# Tuning a nanobody against translation initiation factor IF-3

The nanobody in this tutorial covers a broad surface of bacterial translation initiation factor IF-3. It lies across a largely nonpolar patch of beta strands, the side of a neighboring helix and the loop at the start of the chain, while its framework reaches a second group of strands.

Target sequence: MDKTTRINERIRVREVRLVEADGGQGGIVPIEEALRKAQELQLDLVEVAPTAKPPVCRIMDFGKFLYQQKKKAHESKKKQKIIHVKEVKFRPNIDEHDYDFKLKNAIRFLGEGDKVKATVQFRGREMARQDLGHKLLKRFEADLGEHGVLESSPEMAGNRMHVIFGPPRHSGGAKKASSDSGAGESQG

Starting nanobody sequence: EVQLVESGGGLVQPGGSLTLSCAASGKNINSNIVAWYRQAPGKKRELVAGIYGPGLIIYADSVKGRFTISRDNAKNSVYLQMNSLRAEDTAVYYCAVAEPYEPNPSHWGQGTLVTVSS

The predicted pose of the binder on its target:
Amino acid sequence: MDKTTRINERIRVREVRLVEADGGQGGIVPIEEALRKAQELQLDLVEVAPTAKPPVCRIMDFGKFLYQQKKKAHESKKKQKIIHVKEVKFRPNIDEHDYDFKLKNAIRFLGEGDKVKATVQFRGREMARQDLGHKLLKRFEADLGEHGVLESSPEMAGNRMHVIFGPPRHSGGAKKASSDSGAGESQG
Amino acid sequence: EVQLVESGGGLVQPGGSLTLSCAASGKNINSNIVAWYRQAPGKKRELVAGIYGPGLIIYADSVKGRFTISRDNAKNSVYLQMNSLRAEDTAVYYCAVAEPYEPNPSHWGQGTLVTVSS
């Protein structure tokens, strides 16, 4: 339905930034010149970036492009892992019981391969105490330990401060303690 | 369904630098078009930078030479390095993805505010 890629005569603009078939920059040219160049090569003029100013068009074999994209999508589907972002919300004054519960959940989500968005939500006067949010997220990072990798710095968005954690992919990975006693929190 | 979460915005002085990050989940975005847009108050959302295919990275003229878009396929993430920031770069920045054959964005993040001020 959204067969929205415009090609050839469906491109309705006066000028385009042209990318040549070999990837070279053809500059900003009238649409008629871009179409003529594509026709001379027996290729298509394809609008690859419609929202650029001016739109960017590339000369290519569009049928071949679609075939290759379908082939890549098929191969990706076989290897695809769906990654979810689970949100864990805090108040600046969260009690220890609720904190521990949320920490355990975050460790579990990271162990399942998901990312965790840790969010501190402020209300009213709490906005003056953003230091408490920073403290809480820093504690949370430390308590996650090797179970999570920080992927962003703390950031305020409105009345919320958040960070993103991801699972450890290549470092600090699943360490198996041979002991039954306490390595359980390393459960990935 | 893909979810996009931006981070890295904040207050910065003119001439300063920031790195924006966009974490994707729910779908591997390695084959997708990825882009950063921005919207200043009272203005239309505009393309800042996008990766539209192998060897095809597009920058708005106003940011060319100062901003660099990149992606890390292993982390399923997109970045925007912003250098030599100016007051006119003040805006909410959005991460967006599109299918390679349908270049208009299909999914958007919630945005991260960048303020460039003395």

All structures and outcomes here come from computation, not from measurement. Each step alters the baseline, meaning the best design so far, and its substitutions are carried forward only if the variant ranks better.

## CDR2 and CDR3 around the strand patch and N-terminal loop

Step 1 changes glycine 55 to aspartate in the binder's CDR2, where the glycine has no lasting contact with the target. The variant ranks worse and is set aside. It cannot be placed on the target with confidence, so contacts offer no explanation.

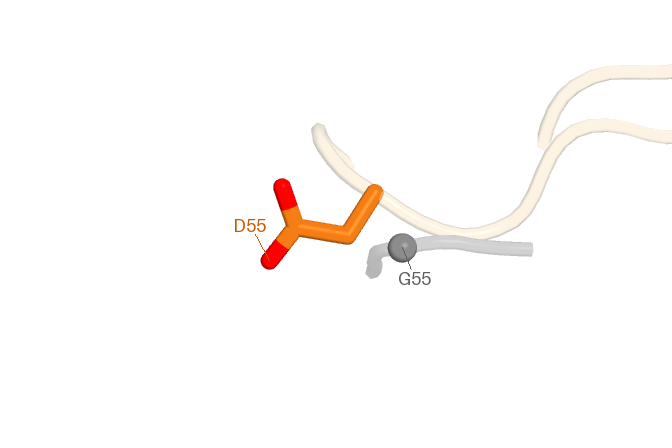
Glycine 55 to aspartate, overlaid on the baseline pose, with the old residue gray and the new one orange; target residues, blue in these close-ups, are too distant to appear here. Only one of the repeated predictions is pictured each time, with dashes for its possible hydrogen bonds; some don't hold up in repeat predictions, and the text doesn't count them.

Step 2 combines glycine 26 to threonine and serine 31 to glycine in CDR1 with glutamate 102 to tyrosine in CDR3. In the baseline, Gly26 grazes target Ile82 and Ile83, Ser31 grazes target Ser76, and Glu102 sits near the like charge of target Asp2. The trio underperforms in silico and is dropped. No reliable pose emerges, and the loss cannot be assigned to any one substitution.

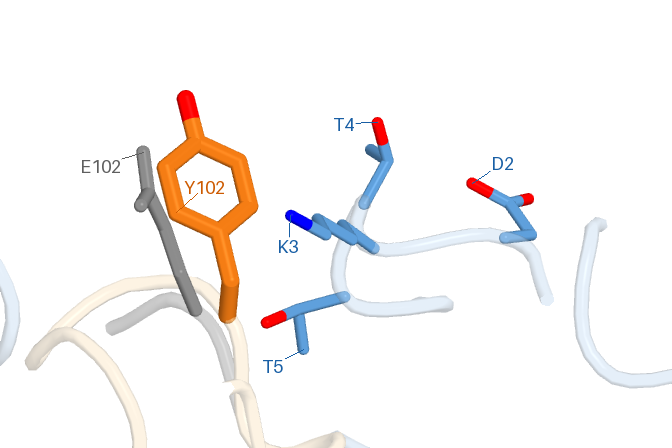
Glutamate 102 to tyrosine, beside target Asp2, Lys3, Thr4 and Thr5.

In step 3, the substitution is tyrosine 101 to phenylalanine. This CDR3 tyrosine rests against target Leu66 and hydrogen-bonds through its backbone to target Thr5. The modelled interaction gets weaker, so tyrosine stays. The variant's placement is uncertain. The missing hydroxyl appears to matter, although neither of the old contacts obviously requires it.

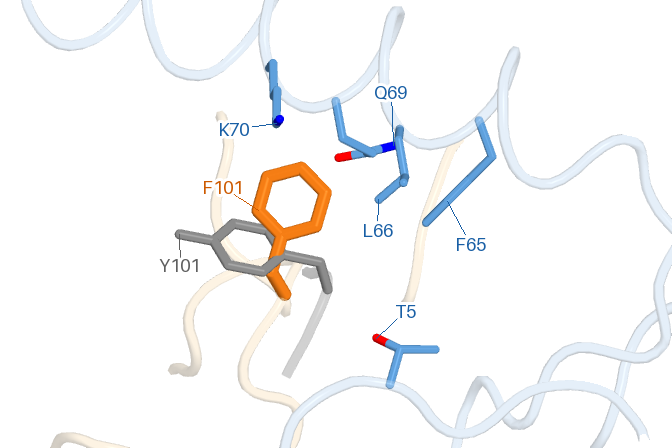
Tyrosine 101 to phenylalanine, with target Thr5, Phe65, Leu66, Gln69 and Lys70.

Step 4 takes proline 103 to phenylalanine, replacing a CDR3 ring that nestles among target Thr5, Val48 and Pro50. The variant ranks about the same, and the baseline keeps proline. Phe103 lies against target Thr5, Val46, Val48 and Phe65, with a backbone hydrogen bond to Thr5. The pose also shifts: binder Leu56 trades target Val48 for Arg58, for example, and binder Pro100 leaves target Gln69. Gains around the larger ring plausibly cancel against losses elsewhere.

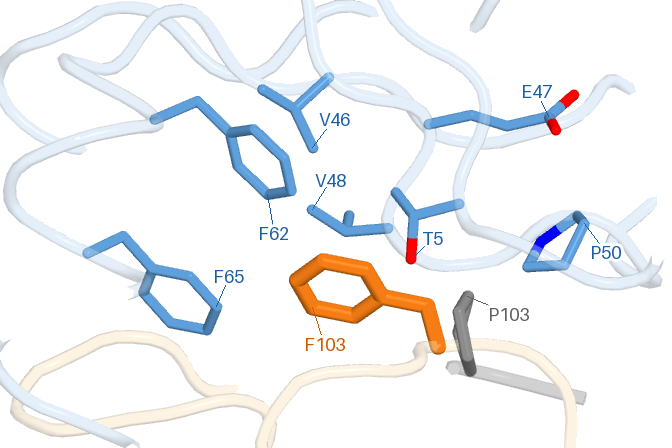
Proline 103 to phenylalanine, among target residues including Thr5, Val46, Val48, Pro50 and Phe65.

Step 5 changes glutamate 102 to serine, removing the carboxylate that sits near target Asp2. This variant outperforms the baseline in silico and replaces it. Ser102 forms a hydrogen bond to the backbone of target Lys3. A short, neutral side chain probably helps here by supplying that bond while easing the repulsion between two acids.

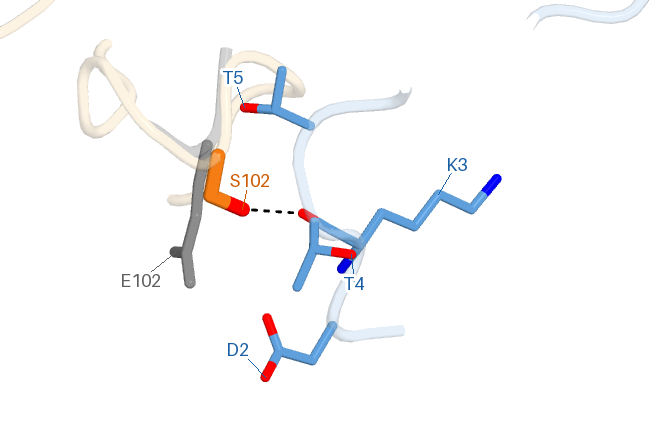
Glutamate 102 to serine, alongside target Asp2, Lys3, Thr4 and Thr5.

With Ser102 in place, step 6 repeats glycine 55 to aspartate. The glycine still has no steady partner on the target. The result ranks far worse and is discarded, again without a dependable pose. Aspartate may restrict a backbone that glycine leaves free in this version of CDR2, but the contacts do not show the cause.

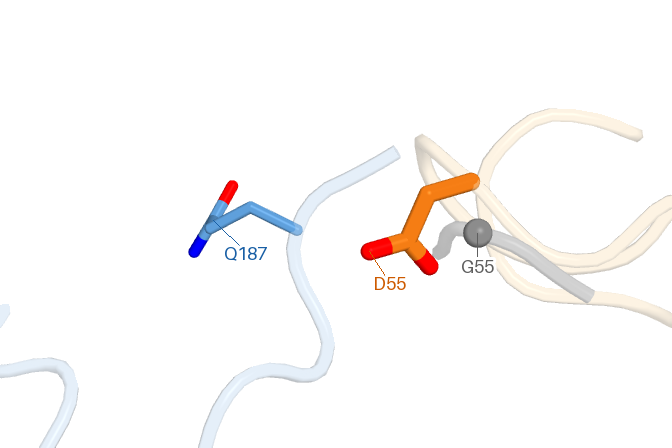
Glycine 55 to aspartate, overlaid on the baseline pose near target Gln187.

Step 7 changes serine 102 to threonine, at the side chain that bonds to the backbone of target Lys3. The variant is expected to be a weaker binder, and serine is retained. Its binding geometry is unresolved. Threonine also carries a hydroxyl, so its extra methyl group may crowd the site or turn that hydroxyl away.

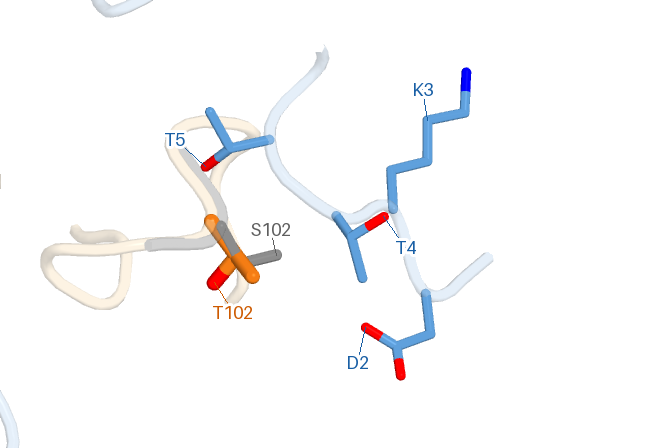
Serine 102 to threonine, superimposed on the baseline pose beside target Asp2, Lys3, Thr4 and Thr5.

## CDR2 and CDR1 along the strands and helix

Step 8 changes isoleucine 58 to leucine in CDR2, where the isoleucine leans on Val56 in a target strand. The modelled interaction gets much weaker, and the substitution is rejected. No trustworthy pose is available. Since the two side chains have the same size and similar hydrophobicity, shape is the likely issue: isoleucine branches next to the backbone, and leucine one carbon farther out.

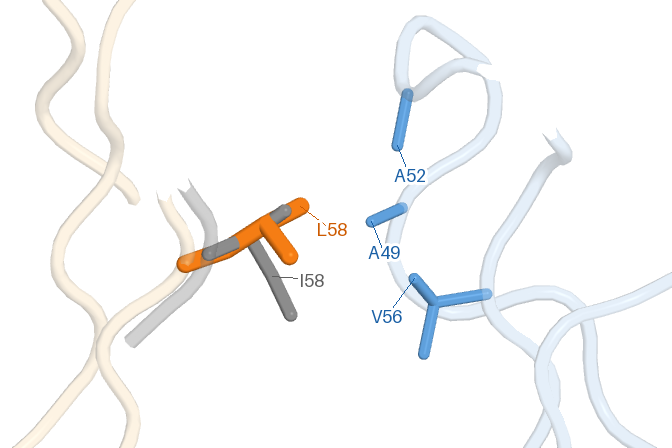
Isoleucine 58 to leucine, overlaid on the baseline pose with target Ala49, Ala52 and Val56.

Tyrosine 52 to arginine is the substitution in step 9. The CDR2 tyrosine covers Val48 and Ala49 of the target. This variant underperforms by a wide margin in silico, leaving the baseline unchanged. It finds no convincing placement, and a flexible, charged side chain is probably a poor replacement for a flat ring over two nonpolar residues.

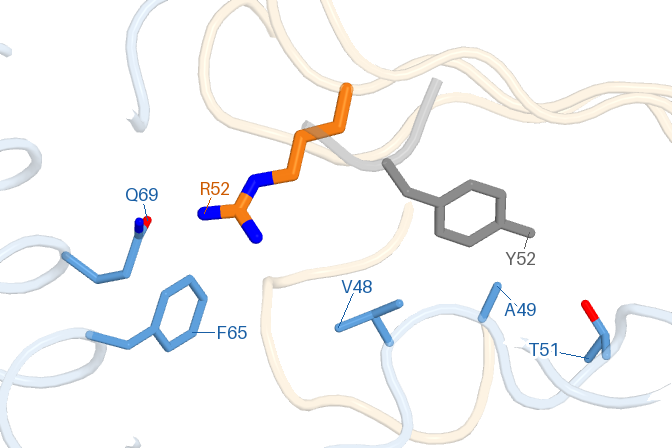
Tyrosine 52 to arginine, laid onto the baseline pose with target Val48, Ala49, Thr51, Phe65 and Gln69.

Step 10 changes proline 54 to leucine, at a CDR2 position with no consistent target contact. The variant ranks better, so Leu54 joins Ser102 in the baseline. The leucine settles against target Arg58, Met60 and Phe65, where strand meets helix, and binder Asn28 gains a contact with target Gln80. Methionine, phenylalanine and the hydrocarbon stem of arginine offer a nonpolar surface, and covering it probably accounts for the gain.

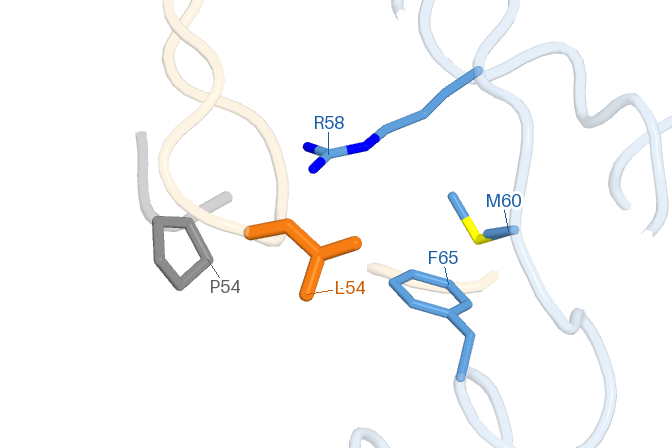
Proline 54 to leucine, with the earlier binder laid onto the new pose beside target Arg58, Met60 and Phe65.

Step 11 takes serine 31 to leucine in CDR1. The serine only brushes Lys72, Ala73 and Ser76 on the target helix. The new design is expected to be a stronger binder and becomes the baseline. Leu31 packs against target Lys72 and Ala73, suggesting that the longer side chain closes a gap and reaches the alanine's methyl group and the lysine's carbon chain.

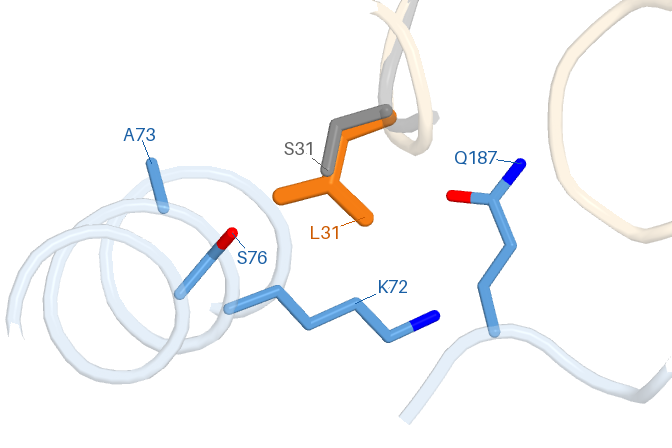
Serine 31 to leucine, with target Lys72, Ala73, Ser76 and Gln187.

## The N-terminal loop and the neighboring strand contacts

Step 12 returns serine 102 to glutamate. In the current baseline, the serine touches target Lys3 and hydrogen-bonds to its backbone, while its own backbone bonds to target Thr5. The variant ranks far worse and is not kept. Glu102 merely skims target Thr4 and Thr5, although binder Leu56 gains a contact with target Val48. The lost hydrogen bonds probably contribute to the drop in this sequence context.

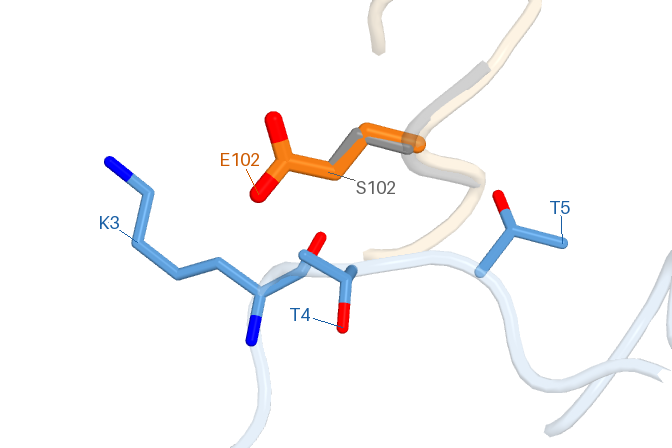
Serine 102 to glutamate, beside target Lys3, Thr4 and Thr5.

Step 13 makes three substitutions: leucine 31 to isoleucine, isoleucine 58 to valine and serine 102 to arginine. On the target, the old residues meet Lys72 and Ala73, Val56, and Lys3 and Thr5, respectively. The modelled interaction becomes much weaker, and none is carried forward. Ile31 loses steady contact with the helix, Val58 still meets target Val56, and Arg102 lies against target Lys3 without serine's hydrogen bonds. The pose moves, separating binder Tyr52 from target Val48 and binder Leu56 from target Val19. Several losses may add up, and no single substitution can be blamed.

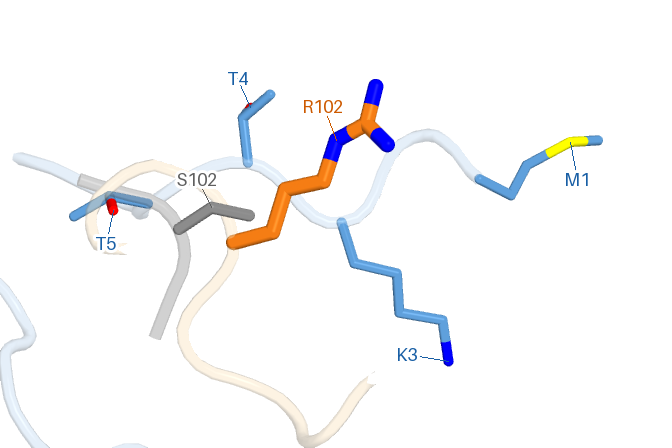
Serine 102 to arginine, with target Met1, Lys3, Thr4 and Thr5.

Step 14 changes tyrosine 52 to proline, replacing the ring over target Val48 and Ala49. A far weaker binder is expected, so tyrosine remains. The prediction does not settle on a reliable pose. Proline probably cannot cover the same surface, and its constrained backbone may also distort CDR2.

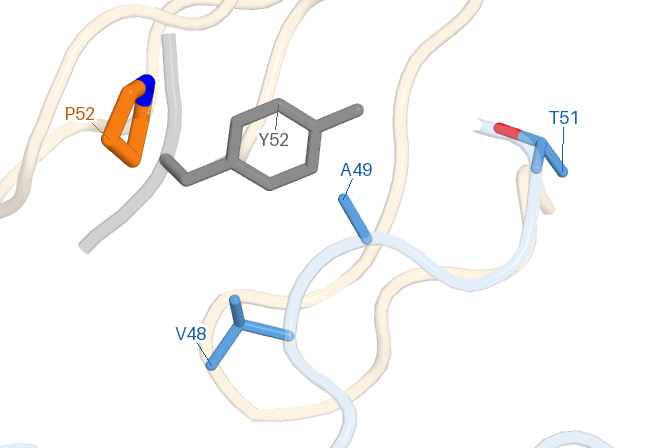
Tyrosine 52 to proline, overlaid on the baseline pose with target Val48, Ala49 and Thr51.

Step 15 combines glycine 55 to aspartate, isoleucine 58 to valine and serine 102 to glutamate. Beforehand, Gly55 has no regular partner, Ile58 rests on target Val56, and Ser102 hydrogen-bonds to target Lys3 and Thr5. The combination outperforms the baseline in silico, and all three substitutions are carried forward.

Asp55 lightly touches target Gln187 and Gly188, Val58 keeps the contact with target Val56, and Glu102 lies against target Lys3. These modest contacts do not explain the gain, and no one substitution earns the credit. Asp55 and Glu102 each rank worse when introduced alone, so their effects seem to depend on the surrounding sequence. Asp55, for instance, now follows Leu54 in the binder, whereas both earlier attempts place it after a proline.

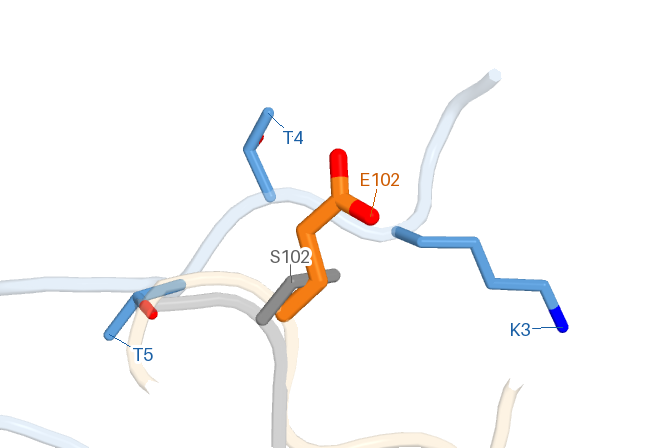
Serine 102 to glutamate within the triple substitution, next to target Lys3, Thr4 and Thr5.

## The CDR3 prolines and the strand patch

Step 16 changes proline 100 to glycine in CDR3, where the proline sits against Gln69 of the target helix. The variant ranks far worse, and proline is kept. Gly100 has no stable target contact, and the pose shifts. Binder Ser25 and Gly26 lose their hydrogen bonds to the backbones of target Val85 and Ile83, and binder Leu31 leaves target Lys72. Such distant losses suggest that proline's packing and rigidity help orient the whole nanobody.

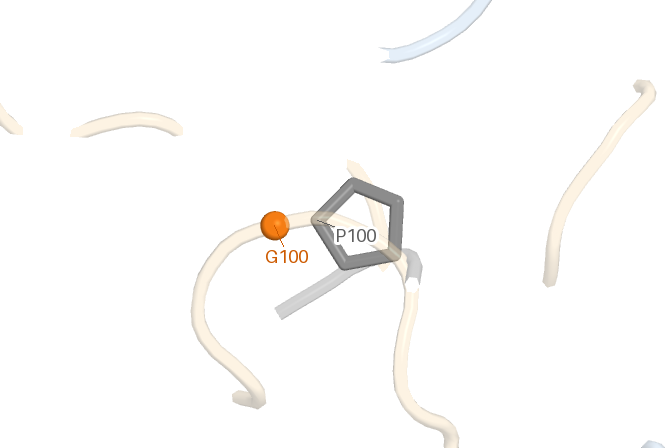
Proline 100 to glycine, with the earlier binder laid onto the new pose and no target residue near enough to draw.

In step 17, tyrosine 52 to glutamate alters the residue covering target Val48 and Ala49. The variant underperforms heavily in silico and is dropped, with no credible pose to inspect. Glutamate would bring a charge to a nonpolar surface. Together with the arginine and proline results, this points to loss of the aromatic ring as the likely shared cost.

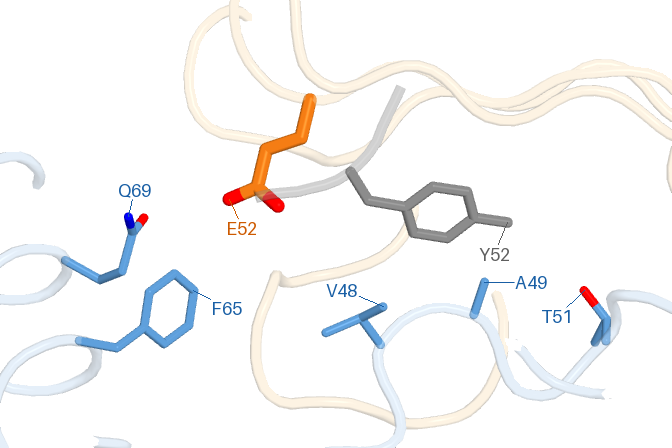
Tyrosine 52 to glutamate, superimposed on the baseline pose with target Val48, Ala49, Thr51, Phe65 and Gln69.

Step 18 takes proline 103 to alanine, at a residue now touching target Thr5 and Pro50. The modelled interaction is essentially unchanged, so the baseline stands. Ala103 still meets target Pro50, and its backbone hydrogen-bonds to target Thr5 and the backbone of target Lys3. Unlike proline, alanine has a backbone NH to donate, and the added bonding may offset the reduced packing.

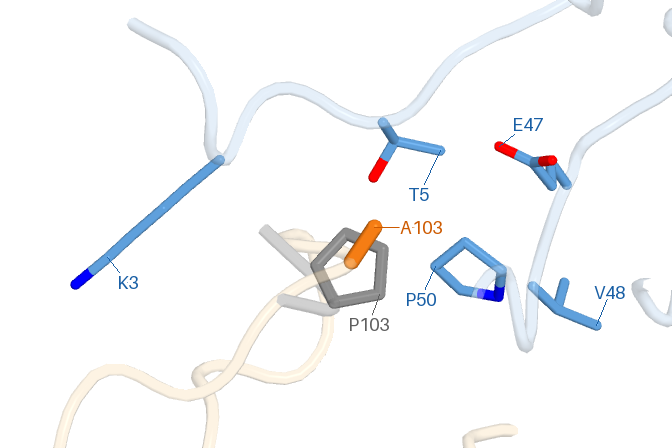
Proline 103 to alanine, with target Lys3, Thr5, Glu47, Val48 and Pro50.

## The interface as a whole

The best design is the one from step 15, which ranks far better than the start and has a confidently predicted interface. It carries serine 31 to leucine, proline 54 to leucine, glycine 55 to aspartate and isoleucine 58 to valine, with position 102 back at its original glutamate.

Final nanobody sequence: EVQLVESGGGLVQPGGSLTLSCAASGKNINLNIVAWYRQAPGKKRELVAGIYGLDLIVYADSVKGRFTISRDNAKNSVYLQMNSLRAEDTAVYYCAVAEPYEPNPSHWGQGTLVTVSS

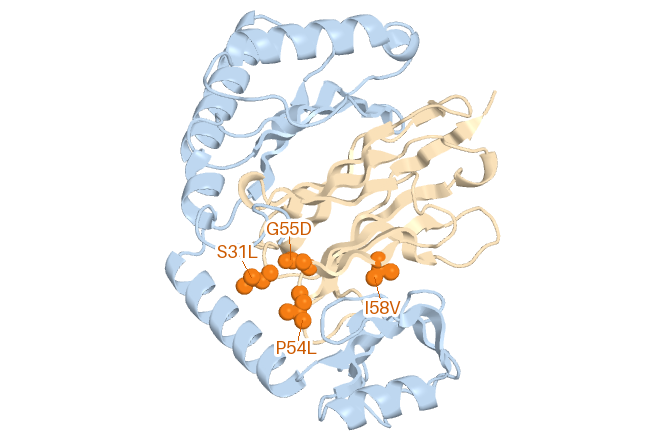
The final complex, with the target pale blue, the binder pale orange and the side chains that differ from the start as orange spheres.

Against this target, the predictions favor well-fitted nonpolar side chains along the strands and helix. The binder's aromatic Tyr52 covers target Val48 and Ala49, its Leu54 reaches target Arg58 and Phe65, and its Leu31 meets target Lys72 and Ala73. At binder position 58, a beta-branched isoleucine or valine appears to suit target Val56.

In CDR3, they favor a rigid Pro100 against target Gln69 and Tyr101 against target Leu66, while position 103 accepts proline, alanine or phenylalanine. Serine is preferred at 102 in single substitutions, yet the best design has glutamate there together with Asp55 and Val58, so those three are best treated as a set. The framework adds polar contacts whose importance is untested, including binder Tyr37 with target Thr51, binder Asp61 with target Arg17 and binder Thr112 with target Glu155.

The predictions disfavor a charged residue or proline at binder position 52, leucine at 58, glycine at 100, phenylalanine at 101 and threonine at 102, as well as aspartate introduced alone at 55 next to Pro54.